The surface covered by the binder lay on a response regulator receiver protein, where a helical face met neighbouring loops. It combined a patch of hydrophobic side chains with a rim of polar and charged ones. The binder was a nanobody of 117 residues, numbered here sequentially rather than by an antibody scheme.

Target sequence: MSSDAPDRILIVEDEDNIALALSHVLKREGMEVSRATDGEAGLKAIRDTRPDLVLLDVMLPTMSGYEVCQAVRADRELAGIKILIMTARGNAMEQRKGLALGADGFIAKPFDLSKLLERTRALLAGEAESSNA

Starting nanobody: QVQLVESGGGLVQAGGSLRLSCAASGISSTILVMAWYRQDPGKQRALVARILDDGAAYYDDSVKGRFTISRDNAKNTVHLQMNSLKPEDTAVYYCNAVWADSVRNYWGQGTQVTVSS

Predicted complex (target, then binder):
């Protein structure tokens, strides 16, 4: 995770235009970006390539984002990979569920891309979420 | 409030041309993606072309070489130049946009294109 190598981001998102918008901006920030279009493909990509961070939609074909997150955390070799969950259902209960399943962060759709970038950078740097209540 | 307003549709003979335009307003941040989709009677919307804020464009294979997408970032306007039109191009065409500070799909109300043989 040095300044010499770009951070590797996997986007798991089935809506093409959303994935494209995310990929476009993350690449401009100097990151390497790949995409999977469903949960099973996402989990395979995580196992095969071990990205630094996964942007993970919840509502995915084949395997939900929550199931992907659980599978990653259950695998000792993958458990350290950062996961930021994206979902249309951003209420406090859904956030607690995502974090309880082992996600490192949570963002509700629609989101401001600058805030997504801030969260992404913080997670890649190993920073805790805001400690203030 | 977001508005995407399409114009330039209509009736045209096969082999002819049309230019669709879409003016976007309501959010002041950068529009990352602008696109045109089509909807055939009884079918779901399908991508025709999309263009990023830096000008990079993508086309469905069925329209490559015939359609050109362009955008004017100062006016938040996207255009679709439709040449060599065929009866199969008949559909309702929808403008689509994704803004940087509100990442989701936004849609216009559509404009009818009818290509007569």
């Amino acid at each position: 995770m040095s300044s010499d190598a770009p951070d590797r981001i996997l986007i798991v998102e089935d809506e093409d235009n959303i994935a494209l918008a995310l990929s476009h901006v993350l690449k401009r920030e100097g990151m390497e970006v790949s995409r999977a279009t469903d949960g099973e493909a996402g989990l395979k990509a995580i196992r095969d390539t071990r990205p630094d961070l996964v942007l993970l939609d919840v509502m995915l074909p084949t395997m939900s984002g929550y199931e992907v997150c659980q599978a990653v955390r259950a695998d000792r070799e993958l458990a350290g990979i950062k996961i930021l969950i994206m979902t249309a259902r951003g209420n406090a209960m859904e956030q607690r569920k995502g974090l309880a399943l082992g996600a490192d962060g949570f963002i509700a759709k629609p989101f401001d891309l600058s805030k997504l970038l801030e969260r992404t950078r913080a997670l890649l740097a190993g920073e805790a979420e805001s400690s203030n209540a | 409030q977001v508005q995407l307003v399409e114009s330039g549709g209509g009736l045209v003979q096969a082999g002819g041309s049309l230019r669709l335009s879409c003016a976007a307003s309501g959010i002041s941040s950068t529009i990352l993606v602008m696109a045109w989709y089509r909807q055939d009677p009884g079918k779901q919307r399908a991508l025709v072309a999309r263009i990023l804020d830096d000008g990079a464009a993508y086309y469905d294979d069925s329209v490559k070489g015939r359609f050109t997408i362009s955008r004017d970032n100062a006016k938040n306007t996207v255009h679709l130049q439709m040449n060599s039109l065929k009866p199969e191009d008949t559909a309702v065409y929808y403008c689509n946009a994704v803004w940087a500070d509100s990442v989701r799909n936004y849609w216009g109300q559509g404009t009818q294109v009818t290509v007569s043989s």

All structures and outcomes described here were predicted by computation, and none was measured.

At the outset, the binder's L32 and V33 in CDR1 and R50 and L52 in CDR2 covered the target helix from L20 to V25, while binder D53 formed a salt bridge with target R28. CDR3 lay across target N17, I18 and the segment from P110 to L113. Each round was compared with the best design so far, the parent sequence.

The first round changed D to Y at position 101 and N to S at position 105, both in CDR3, and the binder was predicted to hold the target better. Tyrosine rested against target D112, which aspartate had only grazed, and serine hydrogen-bonded to target N17, where asparagine had made little contact. Binder A100 also gained packing against target L113, and binder S102 a backbone hydrogen bond to D112. Both replacements were carried forward.

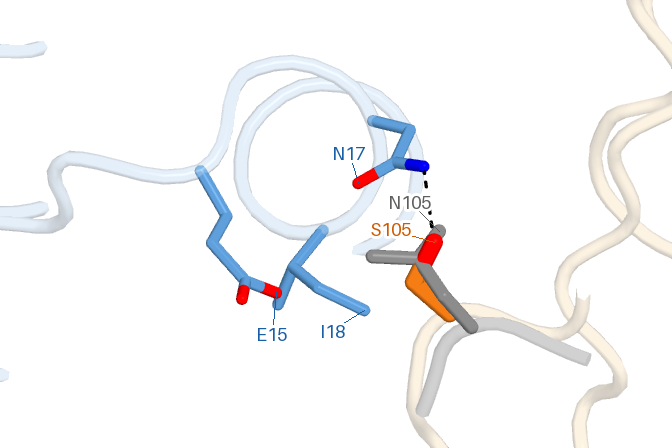
N to S at position 105, with the old side chain in gray, the new one in orange and target E15, N17 and I18 in blue. Here and below, any dashes link polar atoms that lie close in one sampled model; the text follows the consensus of the predictions, so the two can differ.

With S to D at position 102 and S to Q at position 105, modelled engagement fell below that of the parent sequence. Glutamine kept the bond to target N17 and added packing, but aspartate traded backbone hydrogen bonds to target F111 and D112 for contact with P110. Binder A100 and Y101 lost packing too, suggesting that the loop had shifted.

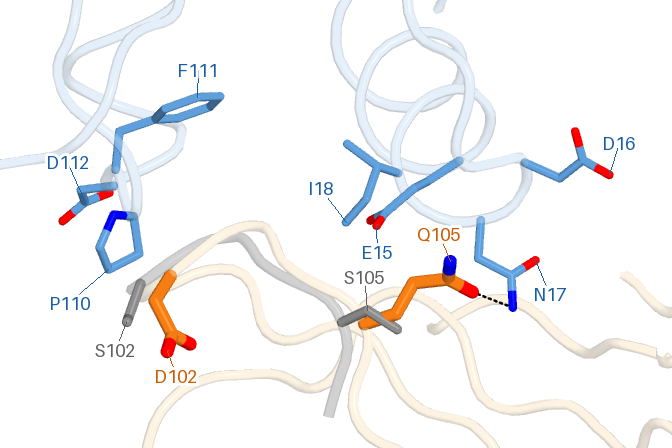
S to D at position 102 and S to Q at position 105, near target N17, I18 and P110 to D112.

Between the parent sequence and a variant with D to L at position 54, the better predicted binder was the parent. This CDR2 aspartate had only brushed target H24, and leucine found no lasting partner. CDR3 contacts with target D112 and L113 were lost, so the cost may have been indirect.

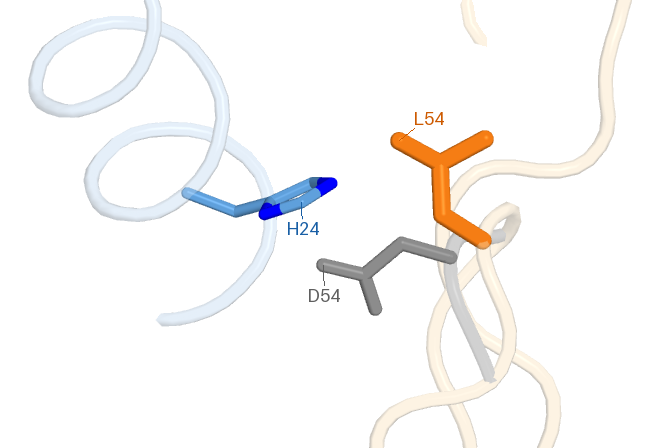
D to L at position 54, beside target H24.

Round four tested V to T at position 33 with A to L at position 100, which greatly hurt predicted binding. Valine had packed against target L20 and A21, and alanine had met target L113 through both packing and a backbone hydrogen bond. The variant could not be placed reliably. A hydroxyl on the hydrophobic patch or extra bulk near L113 could have been responsible.

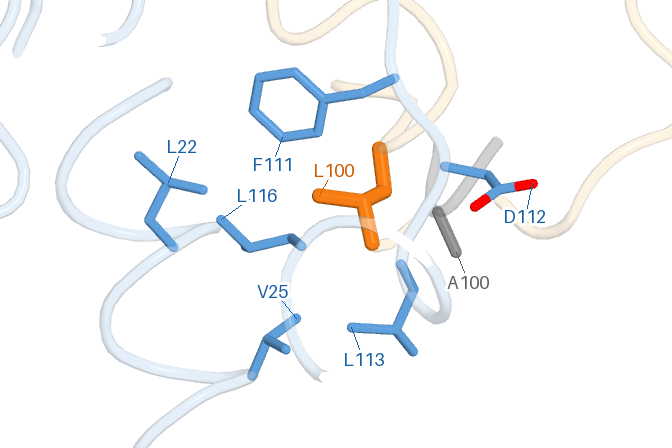
A to L at position 100, among target V25, F111, L113 and L116.

Returning S to N at position 105 produced tighter computed binding than the parent sequence. Serine had hydrogen-bonded to target N17, whereas asparagine now reached E15 as well, so the longer side chain may have fitted this polar edge better, despite some lost packing at binder V98 and A100. The replacement was kept. Only Y101 now differed from the start, which traced the net gain to that position.

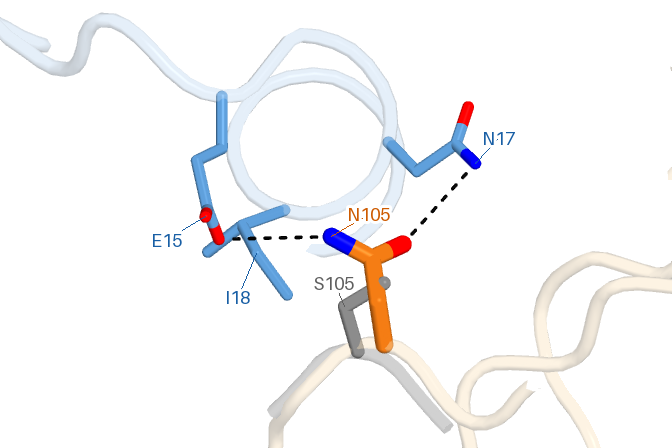
S to N at position 105, with target E15, N17 and I18.

Round six changed L to P at position 32 and A to S at position 100. The predicted outcome was a steep decline. Leucine had nestled among target A21, V25 and L113, and alanine had bonded to the L113 backbone, but the variant yielded no dependable bound structure. Proline may have distorted CDR1, although the round did not separate the replacements.

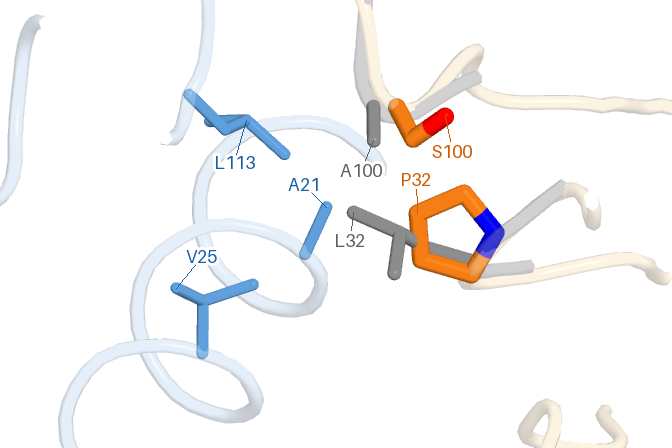
L to P at position 32 and A to S at position 100, near target A21, V25 and L113.

According to the prediction, V to L at position 33 left the binder about as good at holding the target. Leucine retained target L20 and touched N17 in place of A21, suggesting room for a larger aliphatic group. The parent sequence kept its valine.

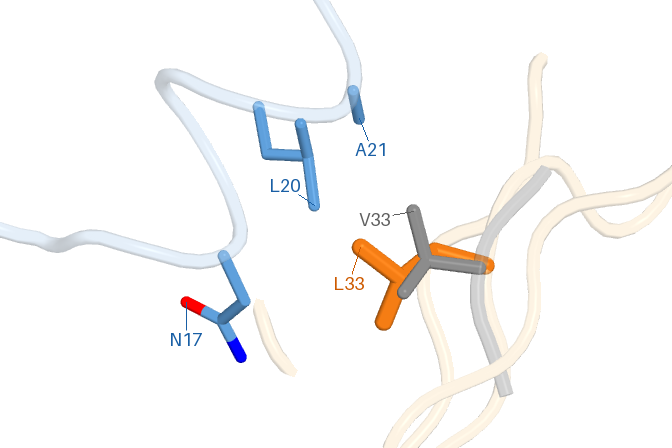
V to L at position 33, with target N17, L20 and A21.

The effect of S to T at position 102 with R to G at position 104 was a large reduction in modelled engagement. Threonine lost serine's backbone hydrogen bonds to target F111 and D112 and lay against P110 instead. Glycine gave up arginine's packing on P110 and scarcely reached target I18. Either loss, or the flexibility of glycine, could have unsettled CDR3.

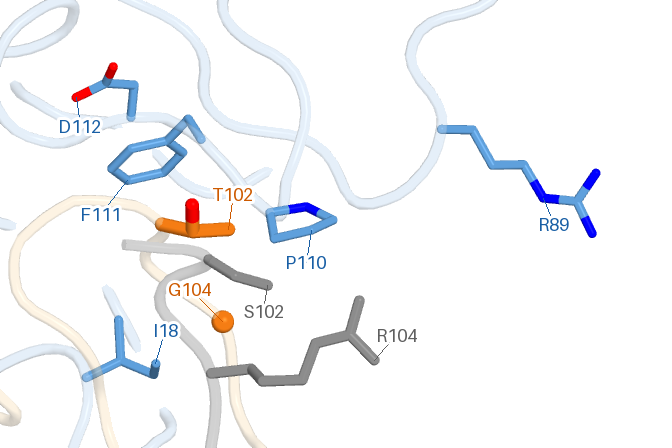
S to T at position 102 and R to G at position 104, near target I18 and P110 to D112.

Round nine set the parent sequence against a variant with A to S at position 100 and Y to S at position 101, and the variant was the better predicted binder. S100 preserved the backbone hydrogen bond to target L113, and binder N105 gained packing against target I18. Yet S101 hardly touched target D112, where tyrosine had packed, and binder S102 lost its backbone bonds, so the contacts did not readily explain the gain. Both serines were carried forward, and the tolerance of S100 made proline the likelier cause of the decline in round six.

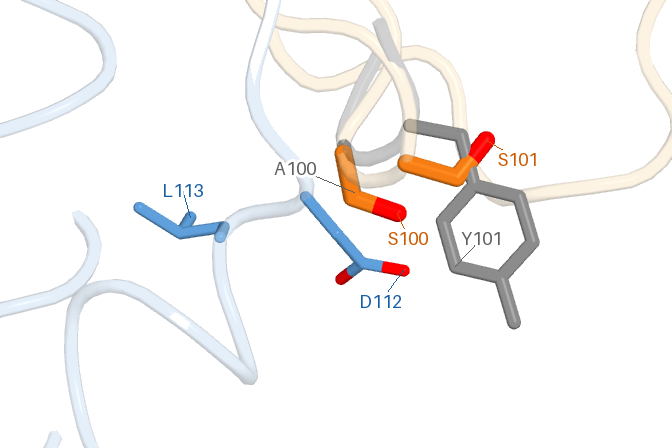
A to S at position 100 and Y to S at position 101, beside target D112 and L113.

L to R at position 32 was evaluated with N to Q at position 105, and the pair hurt predicted binding. Arginine touched target L113 but abandoned leucine's contacts with A21 and V25, and brought a probably unfavorable positive charge near target R28. Glutamine kept asparagine's contacts with target E15 and I18, while binder V98 moved from I18 to N17.

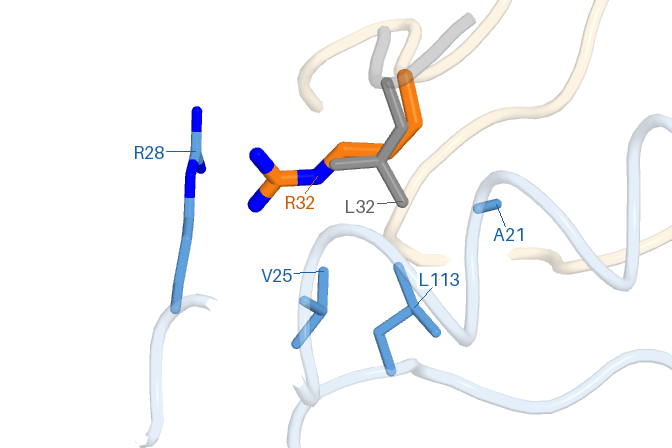
L to R at position 32, among target A21, V25, R28 and L113.

Compared with the parent sequence, S to A at position 100 with N to D at position 105 gave roughly equivalent computed binding. The backbone bond from position 100 to target L113 persisted. Aspartate hydrogen-bonded to target N17 instead of E15, perhaps offsetting the like charge it placed near E15. Neither replacement was kept.

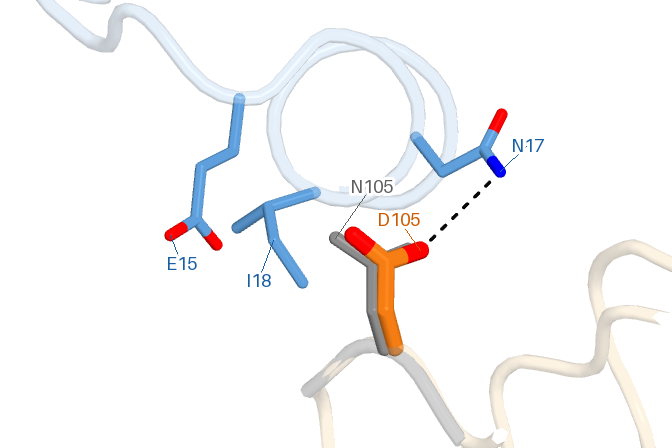
N to D at position 105, with target E15, N17 and I18.

Round twelve changed R to F at position 50 in CDR2. Predicted binding declined sharply. Both side chains lay against target L20, but with phenylalanine present, binder V33 and L52 lost their own hold on it. The rigid ring may have displaced neighbours that the flexible arginine accommodated.

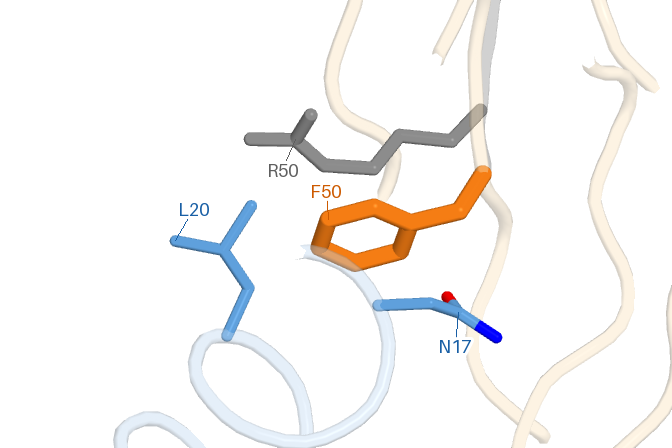
R to F at position 50, beside target N17 and L20.

L to Q at position 32 with S to N at position 101 was predicted to make the binder far worse at holding the target. Glutamine touched target A21 and L113 but lost V25, while position 101 stayed at the margin of the interface. A polar amide on the hydrophobic patch seemed the more plausible cause.

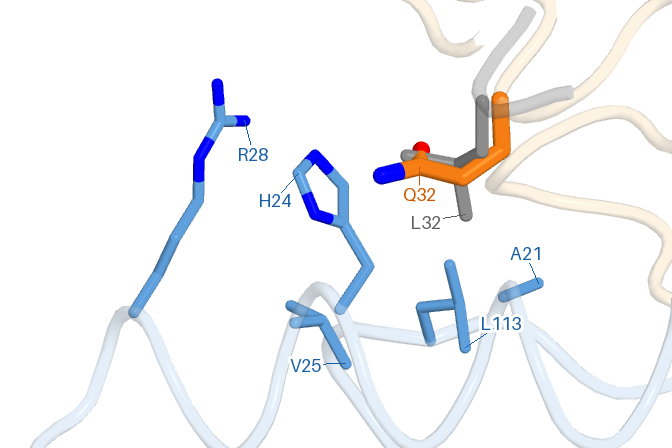
L to Q at position 32, among target A21, V25, R28 and L113.

Modelled engagement was greatly reduced by L to D at position 32 alone. Aspartate made only glancing contact with target A21, R28 and L113, and no salt bridge replaced leucine's packing on A21 and V25. This supported the inference that the site favored a hydrophobic side chain.

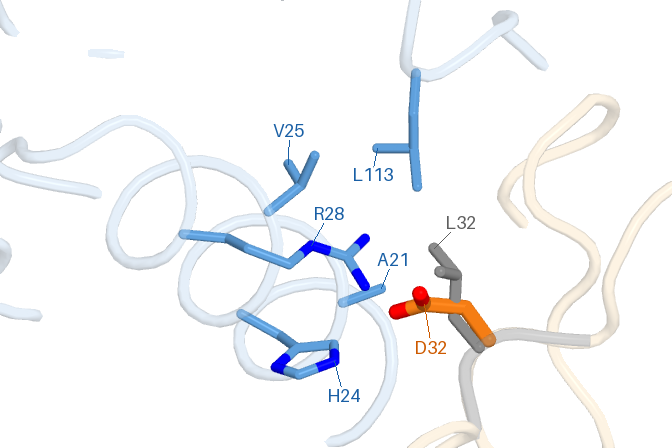
L to D at position 32, among target A21, V25, R28 and L113.

When L to S at position 52 was combined with D to Y at position 54, the parent sequence was by far the better predicted binder. Leucine had covered target L20 and H24, with aspartate at the fringe of H24, and no trustworthy placement emerged for the variant. Lost hydrophobic cover was a reasonable explanation, but replacing D54 had already proved costly by itself.

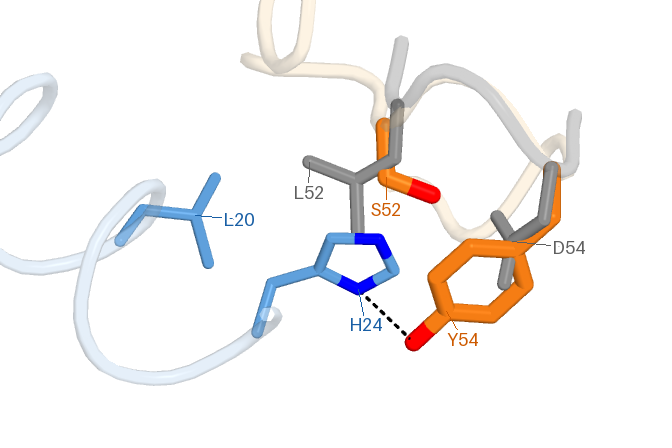
L to S at position 52 and D to Y at position 54, near target L20 and H24.

Round sixteen examined S to E at position 101, which neither helped nor hurt predicted binding appreciably. Glutamate lay against target D112, which serine had only skimmed, and binder L32 and V98 gained packing. These contacts may have balanced the repulsion between the acids. The parent sequence was retained.

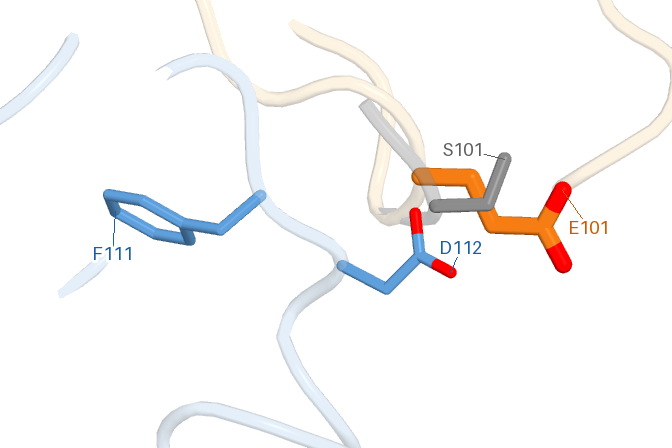
S to E at position 101, beside target F111 and D112.

The best design overall came from round nine: QVQLVESGGGLVQAGGSLRLSCAASGISSTILVMAWYRQDPGKQRALVARILDDGAAYYDDSVKGRFTISRDNAKNTVHLQMNSLKPEDTAVYYCNAVWSSSVRNYWGQGTQVTVSS

It differed from the start by A to S at position 100 and D to S at position 101. It was predicted to bind far better, and its interface was modelled with confidence.

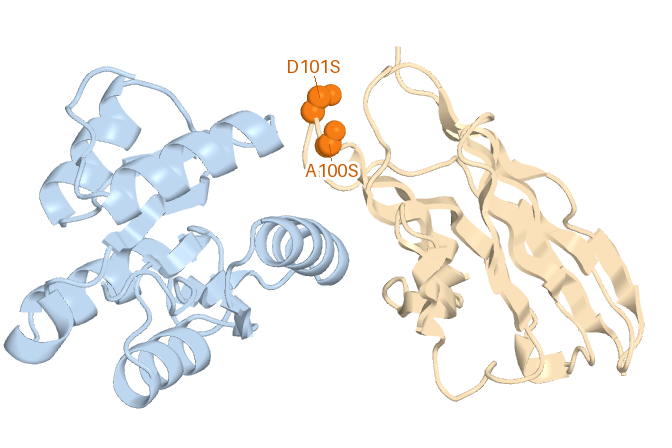
The final complex, with the target in pale blue, the binder in pale orange and the side chains that differ from the start as orange spheres.

Against the target helix, the predictions favored aliphatic binder residues: leucine at position 32 over A21 and V25, valine or leucine at position 33, and leucine at position 52 over L20 and H24, with arginine at position 50 alongside. Binder D53 engaged target H24 and R28, binder Y37 and N96 hydrogen-bonded to target N17, and binder V98 and V103 covered target I18, although none of these was varied. CDR3 held target L113 and F111 through the backbone of positions 100 and 103, and target P110 through R104. Small residues suited position 100, serine or glutamate served at position 101, and asparagine suited position 105. The predictions disfavored charged or polar residues at position 32, phenylalanine at position 50 and leucine at position 54. With less certainty, since the replacements came in pairs, they also argued against proline at position 32, bulk at position 100, and disturbing binder L52, S102 or R104.